A binder for this EfeO-type cupredoxin-like domain-containing protein must fit a site built mostly from loops, where nonpolar side chains lie among histidines, charged groups and exposed backbone. The chemical problem is to cover the nonpolar surface while offering partners to the polar groups that lose contact with water.

The target sequence is MICIRLPARHMAAILTAFTLTTATCPPLRAADAPMVKIENFAFTPRELTVKPGTTVIFRNDDDIPHLVVANDSSFRSKALDTGDTYEFTFTKAGDFAYFCGLHPHMQGKITVAP

The starting design, a 94-residue helical minibinder, is GYRRFLRRQKRRIRRAYDRTIREMEENPDKLPSEEDMEEMASMMNRRMYKKILKEYGGDPELVELLYEELSRFNLREYRRLRRRHRRLLRRLRQ

Here is the predicted structure of the unmutated complex.
């Protein structure tokens, strides 16, 4: 009379499949992401243009720690030691100026253009 | 020995703080935040612990001794950084 038993069994199978596929997938695009290198108190390239949805990798190649801090507070890394990376995915169009929090004259910009 | 390891790590710690202090002195209109300076000190402690474990992880008592020594040195250098930062902030407000 009431089909409550069938939905619960089918819902459990569906939920199991969805949880396995969504919980374990890292971003697949990290290997193809553009990179900003941090070295000699500079971000290279200083200005980088990407499309919305792009993940940018920041890598510290310097022998001292650096940070990546957005002027508008939309992203901030932890301190990056030599060889450490920080990744951020830019979803909104616009200009995103950033700097190293420890060495604030070190500045860069990401332009997100559709 | 571990004494050479200690000297090498202390030199690296000192160099990182010296470079940051020099940056502040050369650019006093743009100083690091307290949050970012604290994050630097925290990262230095985490890095030292990982390096100690990598080299001496088979000896937990030596690991603790080395970490206490290096974290105390890092704290001394961090306090030096903070004193210079406060001095520069006072000059900027004058």
């Amino acid at each position: 009379m009431i089909c409550i038993r069938l939905p619960a069994r089918h819902m459990a199978a569906i939920l199991t499949a969805f949880t396995l596929t969504t919980a374990t997938c890292p971003p697949l695009r990290a290997a193809d992401a553009p990179m900003v290198k941090i070295e000699n108190f500079a971000f290279t390239p200083r200005e980088l243009t990407v499309k919305p949805g792009t993940t940018v990798i920041f890598r510290n190649d310097d022998d001292i720690p650096h940070l990546v801090v957005a002027n508008d507070s939309s992203f901030r890394s932890k301190a990056l030691d030599t060889g450490d990376t920080y990744e951020f995915t830019f979803t909104k169009a616009g200009d995103f100026a950033y700097f190293c929090g420890l060495h604030p004259h070190m500045q860069g910009k990401i332009t997100v253009a559709p | 020995g571990y004494r050479r390891f200690l000297r090498r790590q202390k030199r690296r710690i000192r160099r990182a703080y010296d470079r940051t202090i020099r940056e502040m002195e050369e650019n006093p209109d743009k100083l690091p935040s307290e949050e970012d300076m604290e994050e630097m000190a925290s990262m230095m402690n985490r890095r030292m612990y990982k390096k100690i474990l990598k080299e001496y992880g088979g000896d937990p008592e030596l690991v603790e001794l080395l970490y206490e020594e290096l974290s105390r040195f890092n704290l001394r250098e961090y306090r030096r950084l903070r004193r210079r930062h406060r001095r520069l902030l006072r000059r900027l407000r004058q």

Every structure and binding outcome here comes from computation, and nothing has been measured. Each variant is made from the best design so far, called the reference, and compared with it.

## Leu31 to Arg

When introduced into this binder, Leu31 to Arg is predicted to impair binding. Leu31, in a binder loop, only grazes target Pro104, and arginine only grazes target Gly101. However, the binder shifts: its Arg12 and Thr20 gain contacts, while its Asn27, Pro32 and Met40 lose packing against target His105, Leu102 and Pro65, respectively. The leucine may help position its neighbors, and it stays.

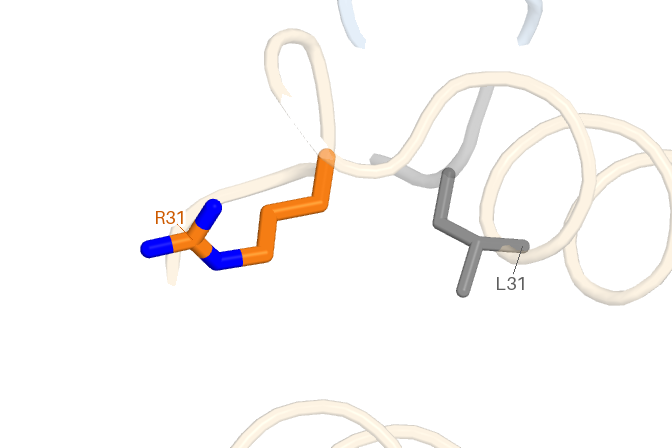
Leu31 to Arg, with the old side chain gray and the new one orange; target residues, blue in these close-ups, are too distant to appear here. Each close-up shows one of several predicted models, with close polar atoms joined by dashes; only those that persist from model to model count as bonds in the text.

## Pro32 to Met

With Pro32 to Met, modelled binding weakens. Both side chains rest against target Leu102 from the binder's loop, so the contacts do not explain the loss. Proline restricts the backbone, which may help hold this loop in shape. It remains in the reference.

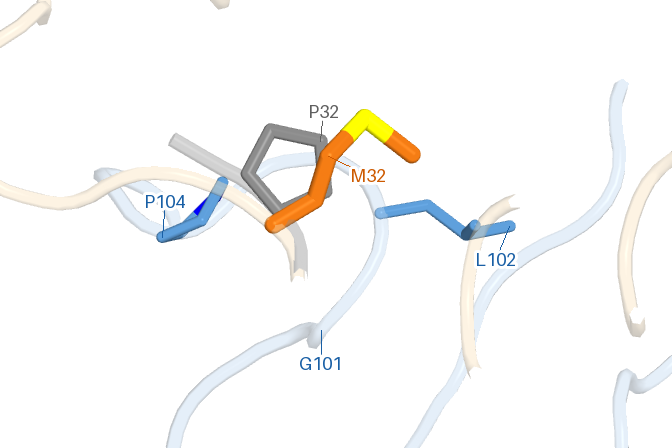
Pro32 to Met beside target Gly101, Leu102 and Pro104.

## Pro32 to Glu

Comparing Pro32 to Glu with the reference gives the reference a large advantage in predicted binding. Glutamate keeps the contact with target Leu102 and also reaches target Pro104. But it probably both loosens the loop and puts a charge against nonpolar surface, so the swap is dropped.

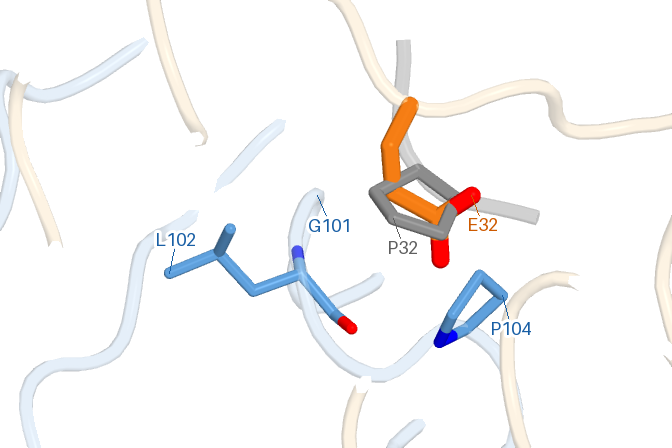
Pro32 to Glu beside target Gly101, Leu102 and Pro104.

## Glu23 to Leu and Asn27 to Gln

The model says that Glu23 to Leu with Asn27 to Gln leaves the interface about as strong as before. In the binder's first helix, Glu23 lies against target His103 and His105 and hydrogen-bonds to the latter. Leucine gives up His105 and packs against target Phe41 and His103.

In the loop, Gln27 touches target His105 as asparagine does, while binder Asp29 and Lys30 gain contacts with that histidine. These gains may offset the lost bond. Neither swap is carried forward.

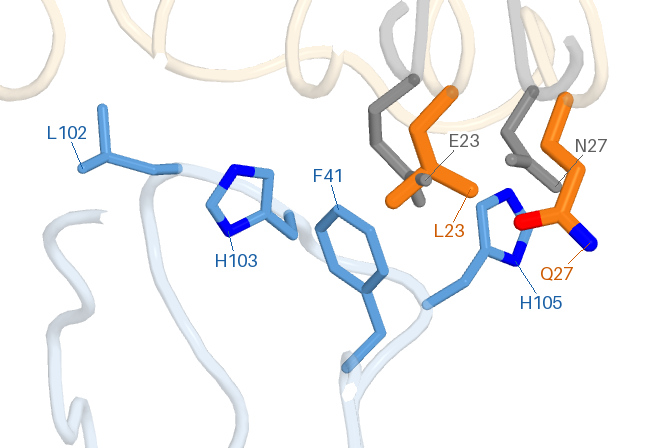
Glu23 to Leu and Asn27 to Gln near target Phe41, Leu102, His103 and His105.

## Thr20 to Asp

With Thr20 to Asp, binding is expected to decrease relative to the reference. From the first helix, either residue hydrogen-bonds to target His103. The bond alone therefore does not explain the preference for threonine, which stays; a charged carboxylate may cost more to remove from water than a hydroxyl.

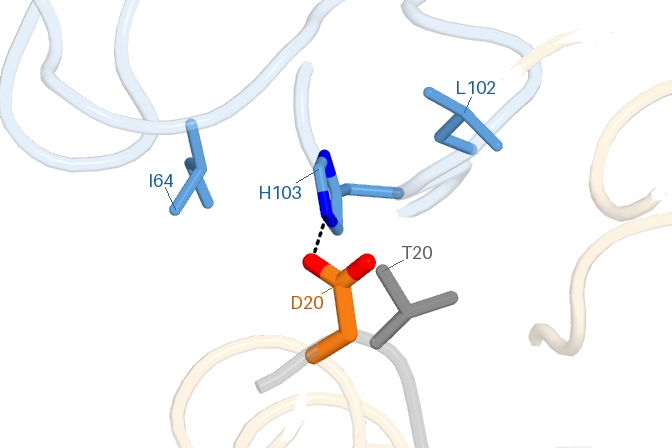
Thr20 to Asp near target Ile64, Leu102 and His103.

## Thr20 to Met

Introducing Thr20 to Met is predicted to impair binding. Methionine exchanges the hydrogen bond to target His103 for packing against target Leu102. Taken with the aspartate result, this suggests that the position suits a small, neutral hydrogen-bonding group. The reference is unchanged.

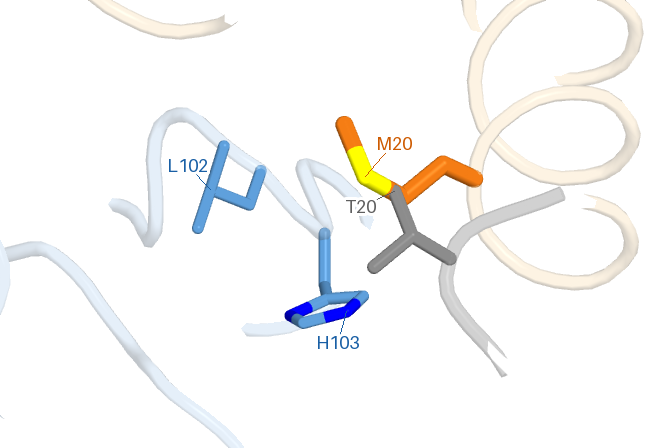
Thr20 to Met beside target Leu102 and His103.

## Lys30 to Glu and Met40 to Leu

With Lys30 to Glu and Met40 to Leu, predicted binding improves. Lys30, in the binder's loop, rests on target Pro104. Glutamate keeps that contact, adds packing against target His105 and hydrogen-bonds to its backbone. A carboxylate can accept a bond from a backbone NH, which lysine's amino group cannot.

In the second helix, Leu40 covers target Pro65 and Leu102 just as methionine does, with a less flexible side chain. The gain cannot be divided between the swaps, and both enter the reference.

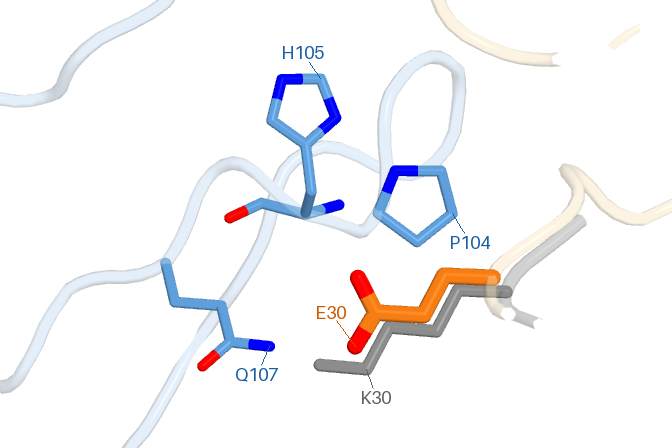
Lys30 to Glu near target Pro104, His105 and Gln107.

## Glu23 to Arg and Glu35 to Asp

Set against the reference, Glu23 to Arg with Glu35 to Asp is at a large disadvantage in computed binding. Arg23 still touches target Phe41 and His103 but loses both packing and hydrogen bonding to target His105. Binder Glu30 also loses its contact with target Pro104 and its backbone bond, although binder Arg19 gains a salt bridge to target Asp63.

In the second helix, the shorter Asp35 gives up a marginal contact with target Arg76. Disruption around His105 is a plausible cause, but neither swap is isolated, and both are discarded.

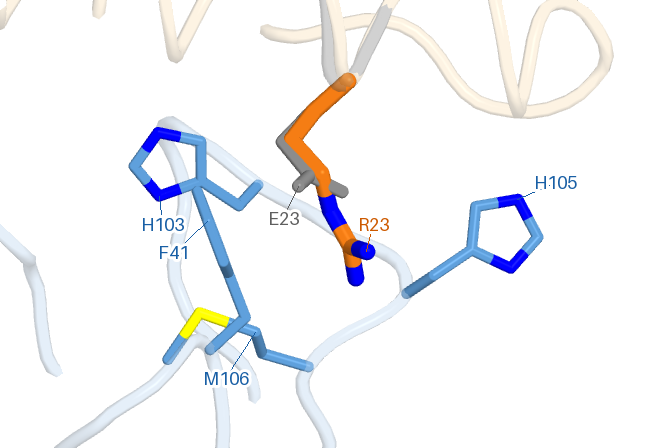
Glu23 to Arg near target Phe41, His103, His105 and Met106.

## Lys50 to Arg

In the model, Lys50 to Arg leaves binding about as it was. Lys50, in the second helix, has no stable target contact. Arginine just brushes target Asp81, while binder Arg47 stops packing against that residue. This peripheral rearrangement seems to offer little, and lysine is retained.

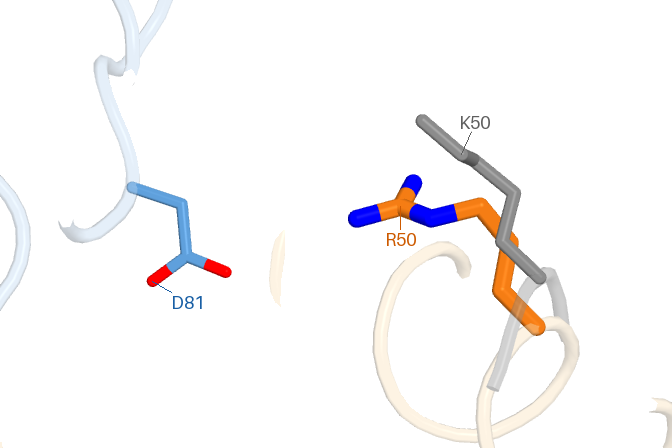
Lys50 to Arg near target Asp81.

## Asn27 to Tyr

Once Asn27 is changed to Tyr, binding is expected to increase. Both loop residues lie against target His105, but an aromatic ring offers the histidine a broader face than a small amide does, which may explain the gain. Tyr27 joins the reference.

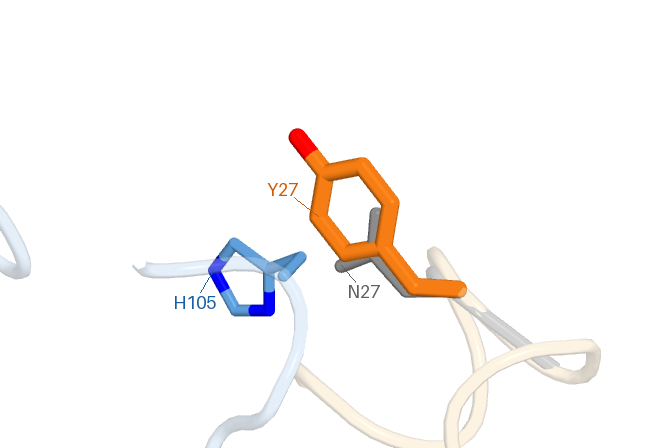
Asn27 to Tyr beside target His105.

## Asp36 to Gly

In this binder, Asp36 to Gly is predicted to impair binding severely. From the second helix, aspartate forms a salt bridge with target Arg76 and packs against target Leu67 and Gly101. Glycine leaves only glancing contacts and also tends to destabilize helices. Charge pairing, packing and helix stability may all contribute, and Asp36 stays.

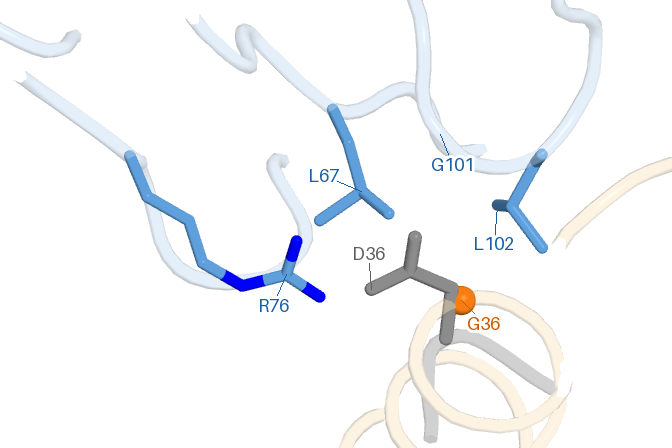
Asp36 to Gly near target Leu67, Arg76, Gly101 and Leu102.

## Thr20 to Val and Met43 to Ala

With Thr20 to Val and Met43 to Ala, computed binding weakens. Valine is close to threonine in shape and packs against target Leu102 and His103, but cannot keep the hydrogen bond. Met43, in the second helix, spans target Pro65, Ala79 and Asp81, whereas alanine reaches only Pro65.

Elsewhere, the first helix loses packing against target Phe41, Ile64 and Pro65, while binder Glu23 and Glu39 gain contacts. Either swap could be responsible, and neither is kept.

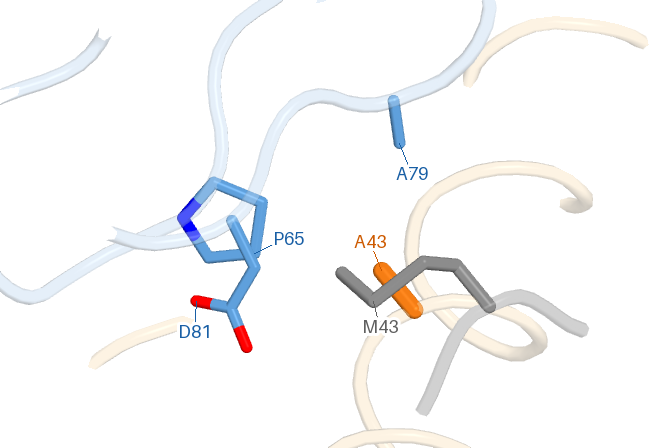
Met43 to Ala near target Pro65, Ala79 and Asp81.

## Arg12 to Ser

Arg12 to Ser and the reference tie in predicted binding. Serine removes a salt bridge from the first helix to target Asp81. That pair seems dispensable, perhaps because binder Arg47 also pairs with the aspartate. Without an improvement, the reference keeps Arg12.

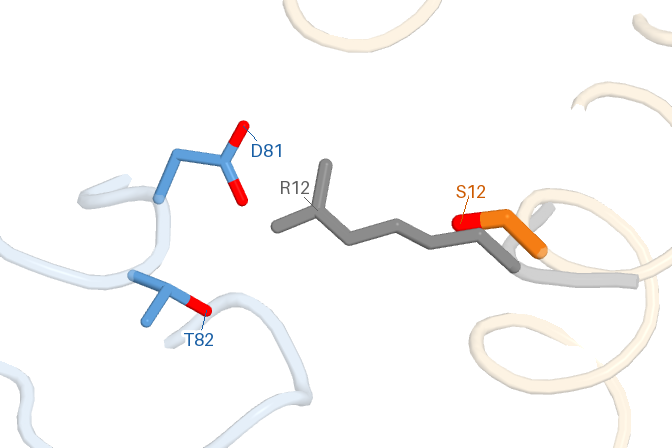
Arg12 to Ser near target Asp81 and Thr82.

## Glu30 to Leu

The model says that Glu30 to Leu weakens the interface. Leucine still touches target His105 but loses the bond to its backbone and the packing against target Pro104. This single swap supports a role for glutamate here, without settling what Leu40 contributes. Glu30 stays.

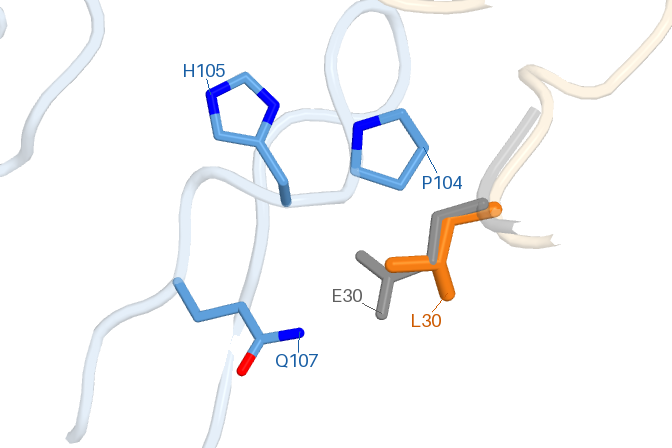
Glu30 to Leu near target Pro104, His105 and Gln107.

## Pro32 to Ala

After the swap of Pro32 to Ala, binding is expected to fall. Alanine keeps the contact with target Leu102, but binder Glu23 loses its hold on target His105. This indirect effect fits the idea that proline organizes the loop and its surroundings, and proline is retained.

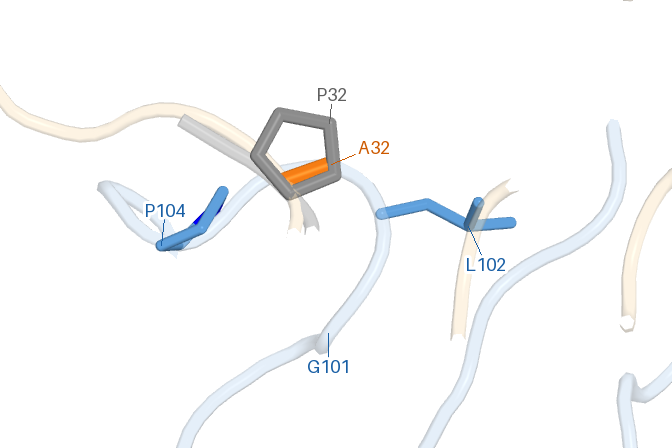
Pro32 to Ala beside target Gly101, Leu102 and Pro104.

## Glu23 to Tyr and Met43 to Arg

Introduced together, Glu23 to Tyr and Met43 to Arg are predicted to impair binding. Tyrosine keeps the packing against target Phe41, His103 and His105, but hydrogen-bonds to the backbone of target Met106 instead of to His105. Arg43 still touches target Ala79 and Asp81 and bonds to the Ala79 backbone, but leaves target Pro65.

Binder Arg19 gains salt bridges to target Asp62 and Asp63, while binder Glu30 loses target Pro104 and first-helix packing rearranges. The new polar contacts apparently fail to repay the losses, though neither swap can be singled out. Both are dropped.

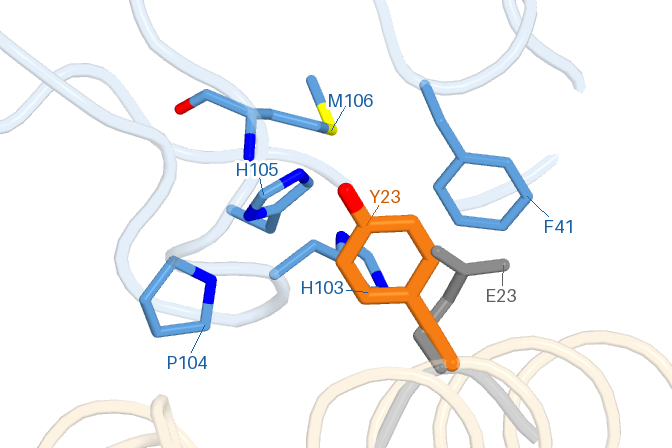
Glu23 to Tyr near target Phe41, His103, Pro104, His105 and Met106.

## Leu89 to Lys

With Leu89 to Lys, predicted binding holds steady. The position lies in the binder's third helix, where neither side chain has a stable target contact, so little effect is unsurprising. The reference keeps leucine.

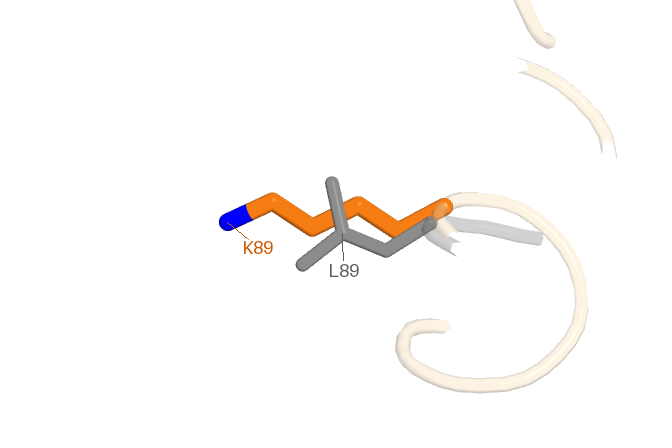
Leu89 to Lys, with no target residue close enough to draw.

## The resulting design

The best design carries Asn27 to Tyr, Lys30 to Glu and Met40 to Leu. Its predicted binding is far better than that of the start, and its interface is modelled with confidence.

Its sequence is GYRRFLRRQKRRIRRAYDRTIREMEEYPDELPSEEDMEELASMMNRRMYKKILKEYGGDPELVELLYEELSRFNLREYRRLRRRHRRLLRRLRQ

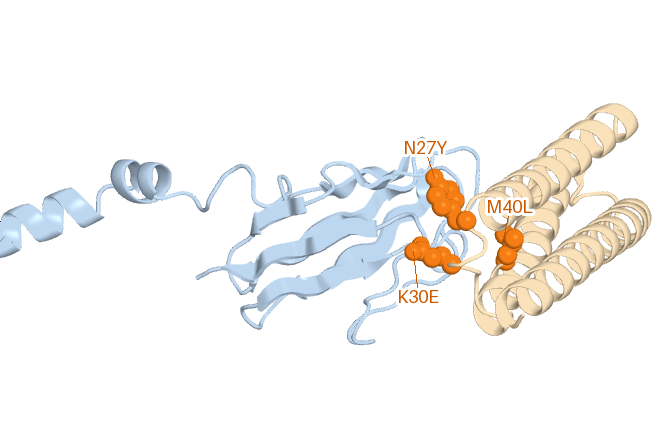
The final complex, with the target pale blue, the binder pale orange and side chains that differ from the start as orange spheres.

Around the target loop from Leu102 to His105, the predictions favor a small, neutral hydrogen-bonding residue at binder position 20, an aromatic ring at 27, a carboxylate at 30 and proline at 32, with leucine kept at 31. Glutamate suits position 23, although leucine is tolerated alongside Gln27.

On the binder's second helix, they favor aspartate at 36 opposite target Arg76. Nonpolar Leu40 and Met43 cover target Pro65, though the evidence for each comes only from paired swaps. The swaps at binder positions 12, 50 and 89 matter little.

The predictions argue against replacing the binder's loop proline, especially with an acid, against stripping the side chain from its position 36, and against accepting new contacts elsewhere at the expense of those around target Pro104 and His105.